Side-chain replacements in a minibinder against a cupin domain

The starting design was a helical minibinder of 86 residues, modelled lying across the strands of a cupin domain-containing protein from Actinomycetota. Every structure and every verdict on binding here came from computation, not experiment.

Target sequence: MSDDRKMGAIASRVLFENERIRVWEMKLAPGERSDLHRHDHDYVMIQLDGDKVAADFEPDSQDVFGGADLGRVEGEVAFGNVIFAEKGGIETAINIGQKTFHEFVVELLD

Starting design: SVLSPEAQLNFLNVLLGMSKKDQELVAEIYKGIIKFYKEHVLPALEKAAAENPESKELQQEVEDTKRYIQALKEQYQIAVEVLEAN

Structure prediction before any mutation:
């Protein structure tokens, strides 16, 4: 049986890429959700703006940030936060705050 | 400086918790983002604002983007200094 879930982009758009990294921008208005997506690379998040964000993890997601157990992981946003994450998460990001959420999502390509 | 002394110290502490390999990666990431913003994002916004002088929203976006670039440069400089001290 194939997986029927439609996987989308891991963030909003690609800004640039070289042989080592692919840099995405994530920009979500209050209440906005990303596409459901899977992280096929280890990645780094660099936060620019916002107040509170969540990730809703799929039941079959690899455990990233303790959310793979059918849960939501919430985080406070602060300018300049740098967060490393391992690949294998299957999740939807949601801006649960009152300010526009803005970050870079940087895939590590080797 | 657009980063407070507290924000600078917090970023420094994040970097000091990383391996040298990861510090180098963070510096490369910041360098790339700054270059892209300076060469593509800010010029496009400045052009849009010049073409729409009545738009206070576009003027604010230009100013915000300038502040973001400056903050990123300040973080990049901290990352470079950490690497040079190693």
């Amino acid at each position: 049986m194939s997986d029927d879930r439609k996987m989308g982009a891991i963030a909003s758009r690609v800004l640039f890429e070289n042989e080592r990294i692919r840099v995405w921008e994530m920009k979500l208005a209050p209440g906005e959700r990303s596409d459901l997506h899977r992280h096929d690379h280890d990645y780094v998040m660099i936060q620019l703006d916002g107040d509170k964000v969540a990730a809703d993890f799929e039941p079959d997601s690899q455990d990233v940030f303790g959310g793979a157990d059918l849960g939501r992981v919430e985080g406070e946003v602060a300018f300049g936060n740098v967060i490393f994450a391992e690949k294998g998460g299957i999740e939807t990001a949601i801006n649960i705050g009152q300010k526009t959420f803005h970050e870079f999502v940087v895939e590590l390509l080797d | 400086s657009v980063l407070s002394p507290e924000a600078q110290l917090n970023f420094l502490n994040v970097l000091l918790g990383m391996s040298k390999k990861d510090q180098e990666l963070v510096a490369e990431i910041y360098k790339g983002i700054i270059k892209f913003y300076k060469e593509h994002v800010l010029p496009a916004l400045e052009k849009a604002a010049a073409e729409n002088p009545e738009s206070k929203e576009l003027q604010q976006e230009v100013e915000d983007t300038k502040r973001y670039i400056q903050a990123l440069k300040e973080q990049y400089q901290i990352a470079v200094e950490v690497l040079e001290a190693n």

The binder's second helix supplied most of the interface. Its L25, V26, I29, Y30, I33, F36 and Y37 covered a hydrophobic surface that included the target's L15, F16, V23, I46, F84, F104, V106 and L108, while its E28 paired with the target's R20. The third helix reached the target's D49 and F79. Each design below was made from the running best and compared with it, and all replacements were in the binder.

The first design combined I29L and Y68K. I29 had rested on the target's V106, and Y68 had hydrogen-bonded to the target's D49. The modelled interaction got much weaker, and the starting design remained the running best. L29 still met V106, while K68 lay against the target's H102, hydrogen-bonding to it, and came near the target's K27. Repulsion between the lysines may have contributed, but the two replacements were not tested separately.

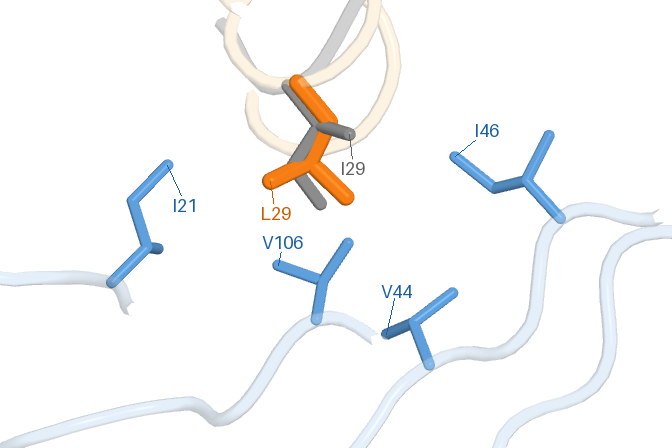
I29L near the target's I21, V44, I46 and V106, with the old side chain gray, the new one orange and target residues blue. Each close-up shows one of several predicted models, with close polar atoms joined by dashes; a bond that most other predictions lack is treated as absent in the text.

L72K changed a third-helix leucine that only grazed the target's L48 and F104. The calculation strongly disfavored it, and it was dropped. No reliable bound arrangement emerged, so there were no new contacts to read. Lysine was probably costly to shield from water among hydrophobic neighbors, or it may have disturbed the binder's own packing.

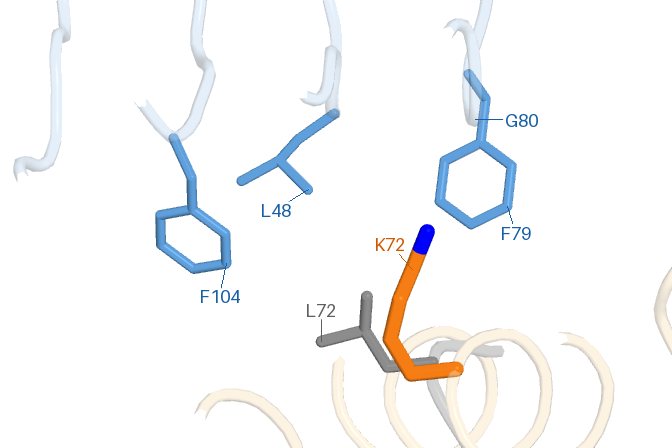
L72K with the target's L48, F79, G80 and F104.

In L25K, the outgoing leucine had leaned on the target's L108. This design was expected to be a stronger binder and became the running best. K25 formed a salt bridge with the target's D110. Elsewhere, binder I29 gained contact with target I21 and binder Y68 with target L48 and F79, while binder D22 left target F84. Lysine plausibly suited this border between hydrophobic and charged surface, although the wider repacking could also explain the gain.

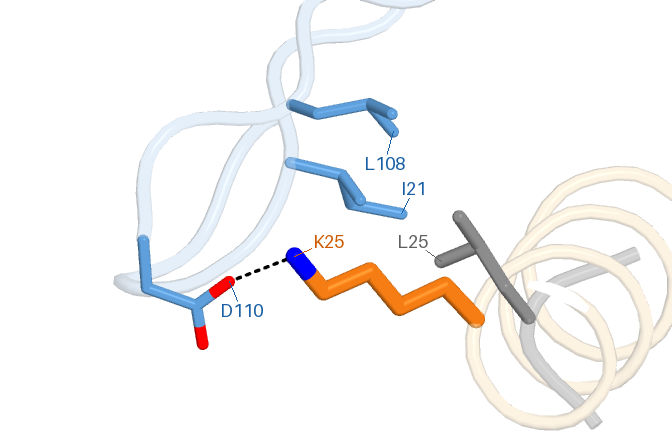
L25K beside the target's I21, L108 and D110.

E28K reversed the charge of the glutamate paired with the target's R20. It was predicted to be severely deleterious and was discarded. The binder could no longer be placed with confidence. The likely cause was a positive charge brought up against the arginine, turning attraction into repulsion.

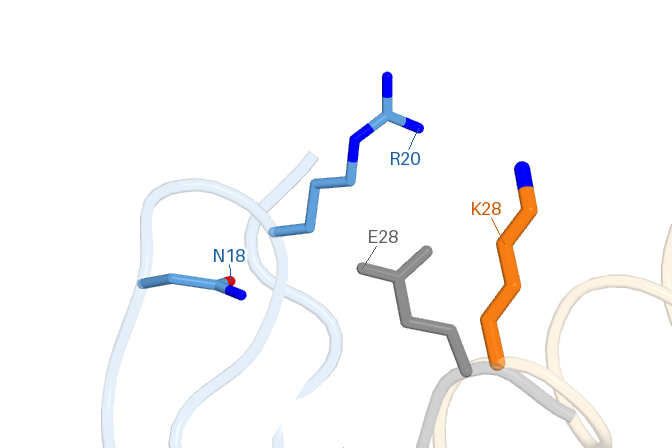
E28K with the target's N18 and R20.

Y37R replaced a tyrosine that sat against the target's F104 and hydrogen-bonded to the target's E25. A far weaker binder was expected, so tyrosine stayed. Again the model gave no trustworthy placement. Arginine might in principle pair with glutamate, but it apparently could not stand in for an aromatic ring on this partly hydrophobic patch.

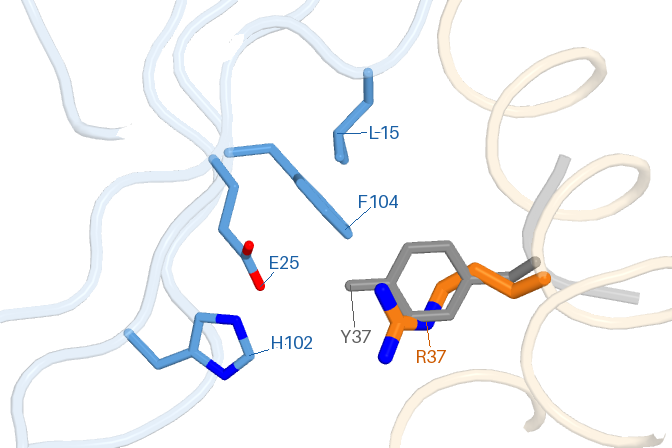
Y37R among the target's L15, E25, H102 and F104.

I33L and Y68E came together. I33 had touched the target's F16, V23 and F104, and Y68 had touched the target's L48, F79 and H102 while hydrogen-bonding to D49. The modelled interaction got stronger, and both replacements entered the running best. L33 kept F16 and F104, whereas E68 kept only L48. Binder K25 gained target I21 and a hydrogen bond to the backbone of target L109, binder D22 reached target L108, and binder L72 lost target F104. The second helix may have settled more favorably, but neither replacement could be credited alone.

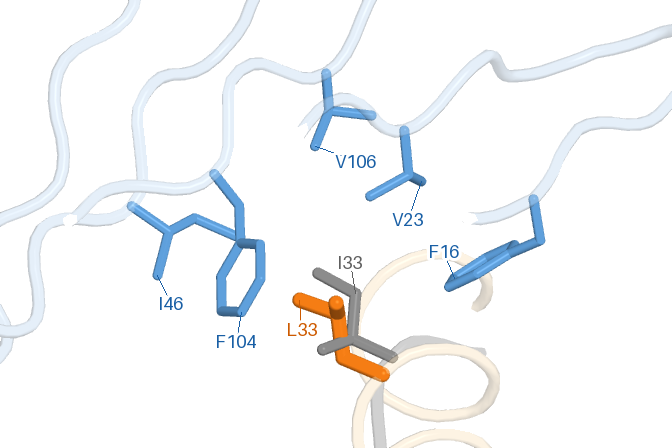
I33L among the target's F16, V23, I46, F104 and V106.

On the first helix, F11L exchanged a ring resting on the target's V82 for a branched chain. The replacement was predicted to be neutral and was not adopted. Leucine also reached V82, suggesting that this contact did not need an aromatic group.

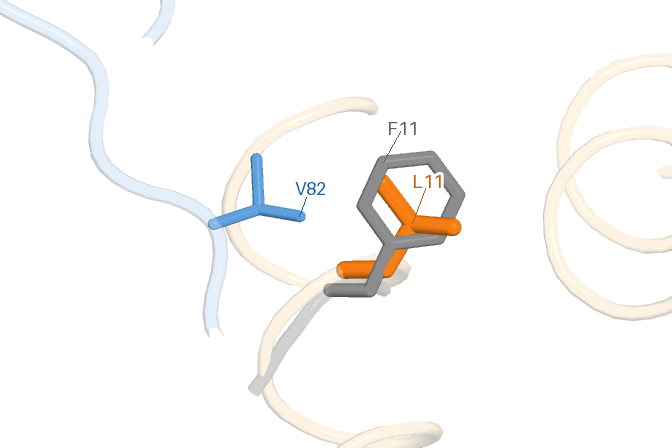
F11L next to the target's V82.

I29A shortened a side chain that by then contacted the target's I21 and V106. The calculation favored it, and the running best took on alanine. A29 retained only V106, so the contacts did not explain the gain. Perhaps isoleucine had been a little too bulky for the helix to lie comfortably against the strands.

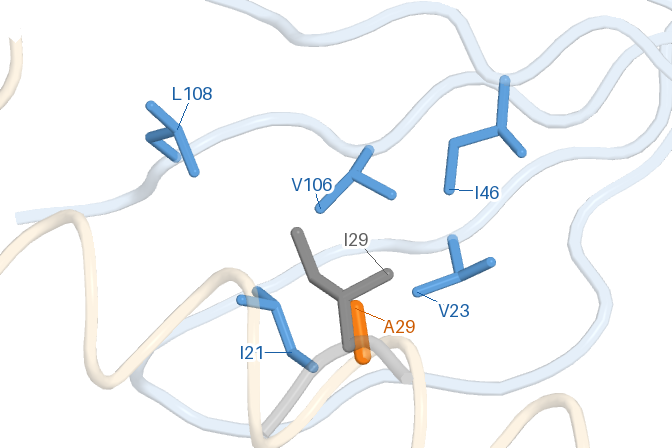
I29A with the target's I21, V23, I46, V106 and L108.

D22M removed an aspartate that touched the target's L108 and lay near the target's similarly charged D42. The modelled interaction was essentially unchanged, and D22 was retained. Methionine eliminated the charge pairing and reached the target's F84 as well as L108. Water may already have screened the repulsion, leaving little to gain.

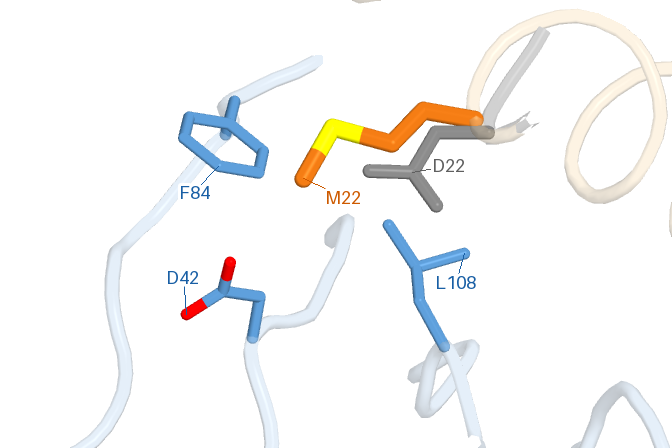
D22M near the target's D42, F84 and L108.

The next design paired A29V with A71M, enlarging alanines that touched the target's V106 and F79, respectively. The calculation had no real preference, so both alanines stayed. V29 added the target's I21 and V23, and M71 added the target's L48 and G80. There seemed to be room for both, but more contact did not yield better predicted binding.

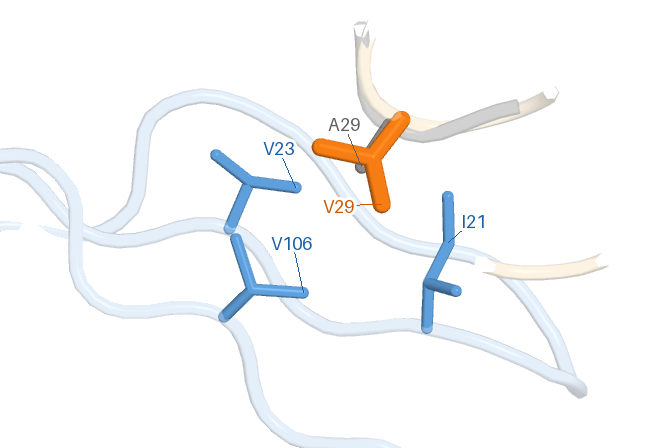
A29V facing the target's I21, V23 and V106.

L33I and E68Y restored two starting residues. In the running best, L33 touched the target's F16, V23 and F104, and E68 touched the target's L48. About equal binding was expected, and the reversal was not kept. I33 met the same partners, and Y68 added the target's F79. Binder Y37 gained hydrogen bonds to target E25 and H102, and binder L72 regained target F104. The earlier advantage of L33 with E68 may therefore have depended on having isoleucine at binder position 29.

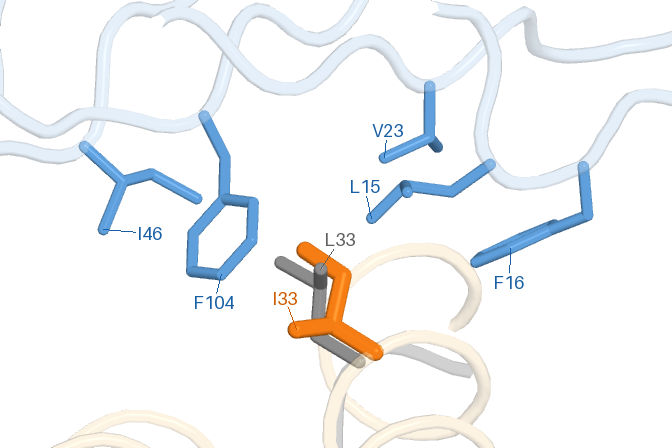
L33I with the target's L15, F16, V23, I46 and F104.

Q75H altered a third-helix glutamine that hydrogen-bonded to the backbone of the target's G80. Predicted binding held steady, and glutamine remained. Histidine preserved the bond and also nestled against G80, so either side chain seemed able to serve that backbone.

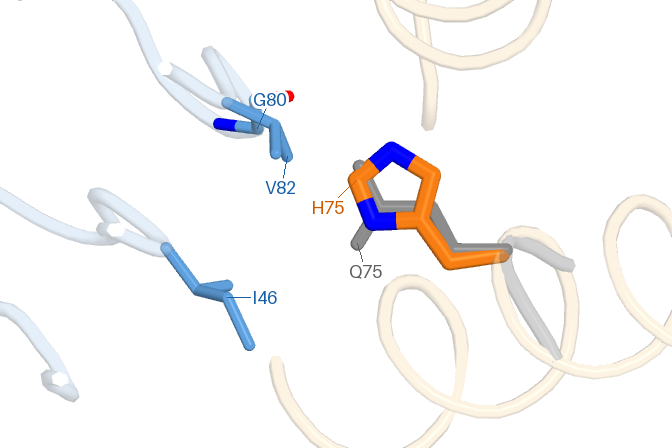
Q75H near the target's I46, G80 and V82.

E68W put a large ring system in place of the glutamate touching the target's L48. The calculation neither favored nor disfavored it, and it was set aside. Tryptophan spread over the target's L48, D49, F79 and H102, and binder L72 again met target F104. This site appeared to accommodate bulk without rewarding it.

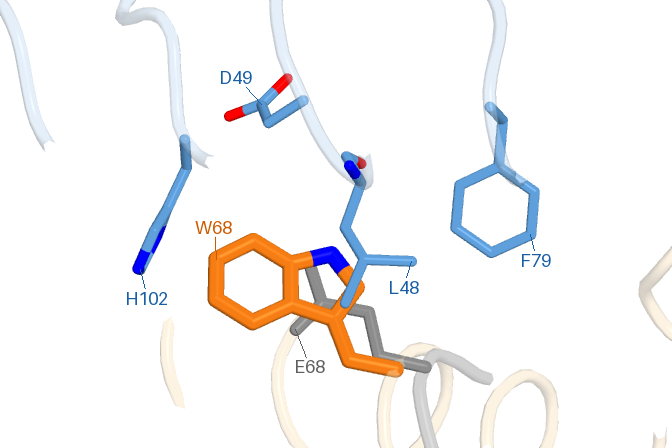
E68W with the target's L48, D49, F79 and H102.

E28Y replaced a glutamate that now hydrogen-bonded to the target's N18 and touched I21, besides pairing with R20. The predicted effect was neutral, leaving E28 in place. Tyrosine kept only I21, but the binder's E24 took over the salt bridge to R20. That compensation, and the absence of a positive charge, probably explained why tyrosine fared so differently from lysine.

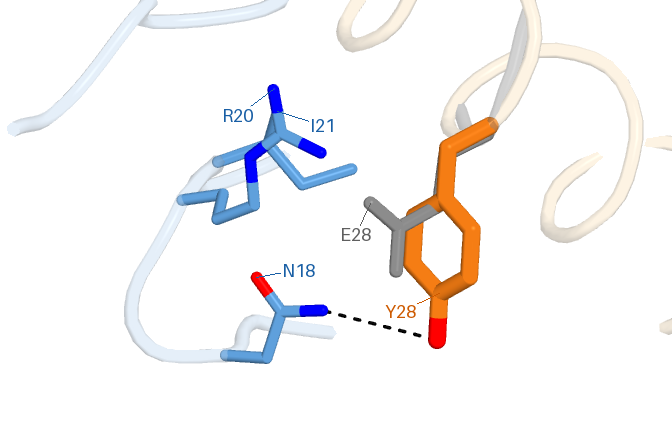
E28Y beside the target's N18, R20 and I21.

N10H was combined with K21N. Binder N10 had hydrogen-bonded to the target's N81 and the backbone of V82, while binder K21 had no lasting target contact. The modelled interaction stayed about the same, and neither was carried forward. H10 reproduced both bonds and N21 remained free of the target, which likely accounted for the tie.

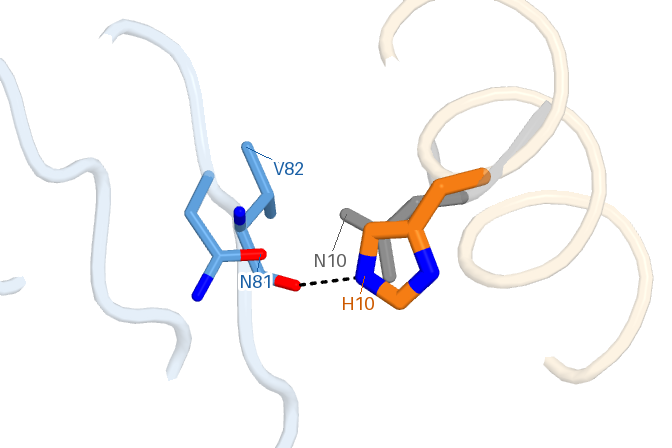
N10H with the target's N81 and V82.

Another design joined K25L and E68Y. K25 lay along the target's R20, I21 and L108 and hydrogen-bonded to the L109 backbone, while E68 touched the target's L48. It was expected to bind comparably, so the running best stood. L25 kept the packing without the hydrogen bond, and Y68 added target F79. Binder F36, Y37 and L72 gained target F16, E25 and F104, respectively. Lysine's charge thus seemed dispensable in this setting, though the other gains could have masked a loss.

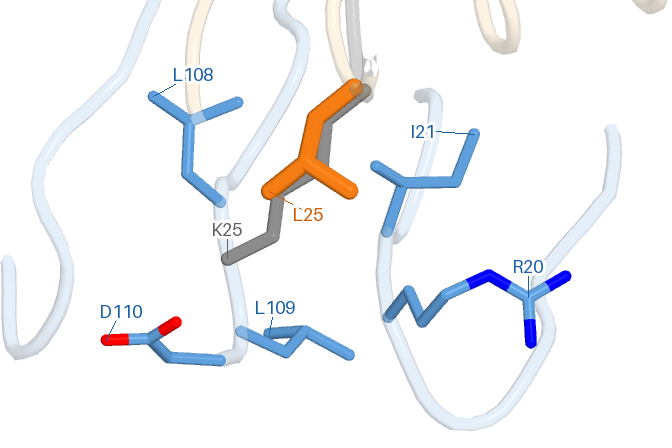
K25L among the target's R20, I21, L108, L109 and D110.

R67K changed an arginine lying against the target's F79. The calculation was indifferent, and arginine was kept. Lysine made the same contact, presumably because either long side chain could rest on the ring.

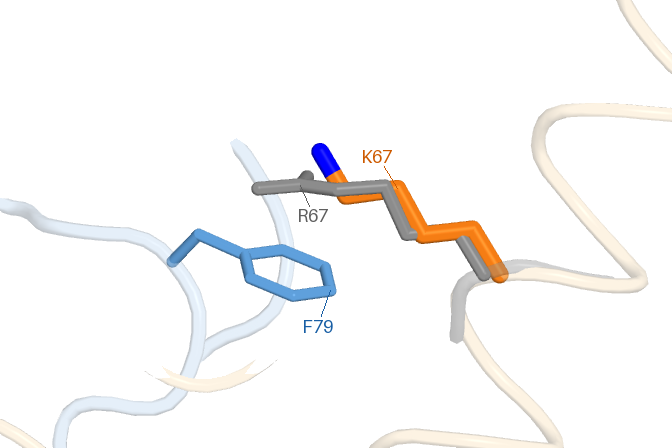
R67K next to the target's F79.

A29G removed the methyl group that touched the target's V106. This was predicted to make little difference, and alanine stayed. Glycine only brushed the target's F16, I21, V23 and V106, suggesting that direct packing from this position contributed little.

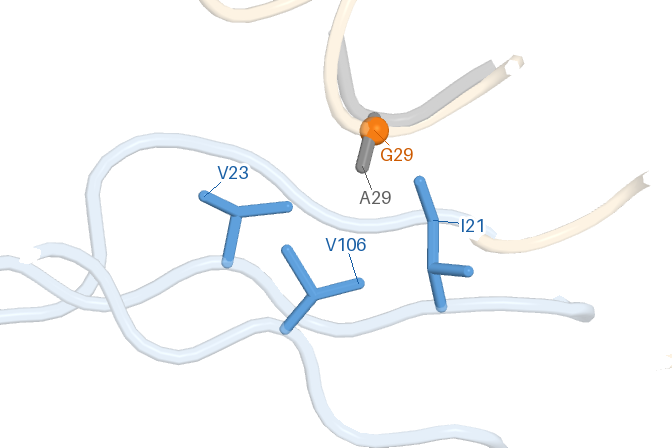
A29G with the target's I21, V23 and V106.

The best design overall carried L25K, I29A, I33L and Y68E. It was expected to be a much stronger binder than the start, and its interface was modelled with confidence.

Final design: SVLSPEAQLNFLNVLLGMSKKDQEKVAEAYKGLIKFYKEHVLPALEKAAAENPESKELQQEVEDTKREIQALKEQYQIAVEVLEAN

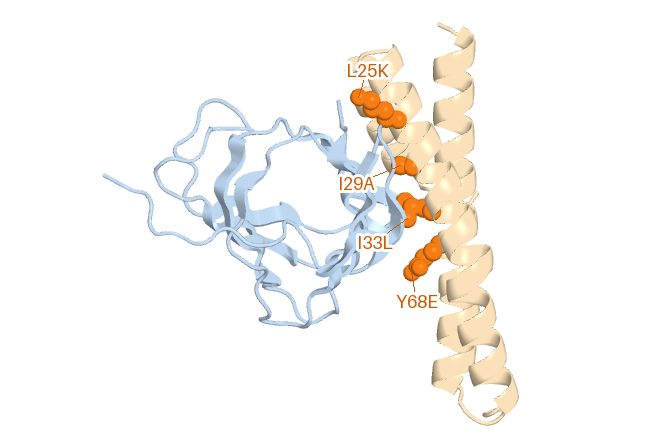
The whole final complex, with the target pale blue, the binder pale orange and side chains that differ from the start as orange spheres.

The predictions favored a binder that covered the target's hydrophobic strands without crowding them. That meant leucine or isoleucine at binder position 33 against target F16, V23 and F104, tyrosine at 37 against F104, and something small at 29 over V106, where alanine and glycine both served and valine was tolerated alongside A71M. Binder M18, Y30 and F36 covered target F84, I46 and L15, but were never varied.

Around that core, the predictions favored a long side chain at binder position 25 along target I21 and L108, with lysine preferred at first and leucine later comparable, and an acidic partner for target R20 from binder position 28 or 24. Binder positions 10 and 75 kept their backbone hydrogen bonds with either an amide or histidine, and positions 11, 22, 67, 68 and 71 allowed some variety without benefit from extra contact. The choices to avoid, by these predictions, were lysine at 28 or 72, arginine at 37, and the combination of L29 with K68.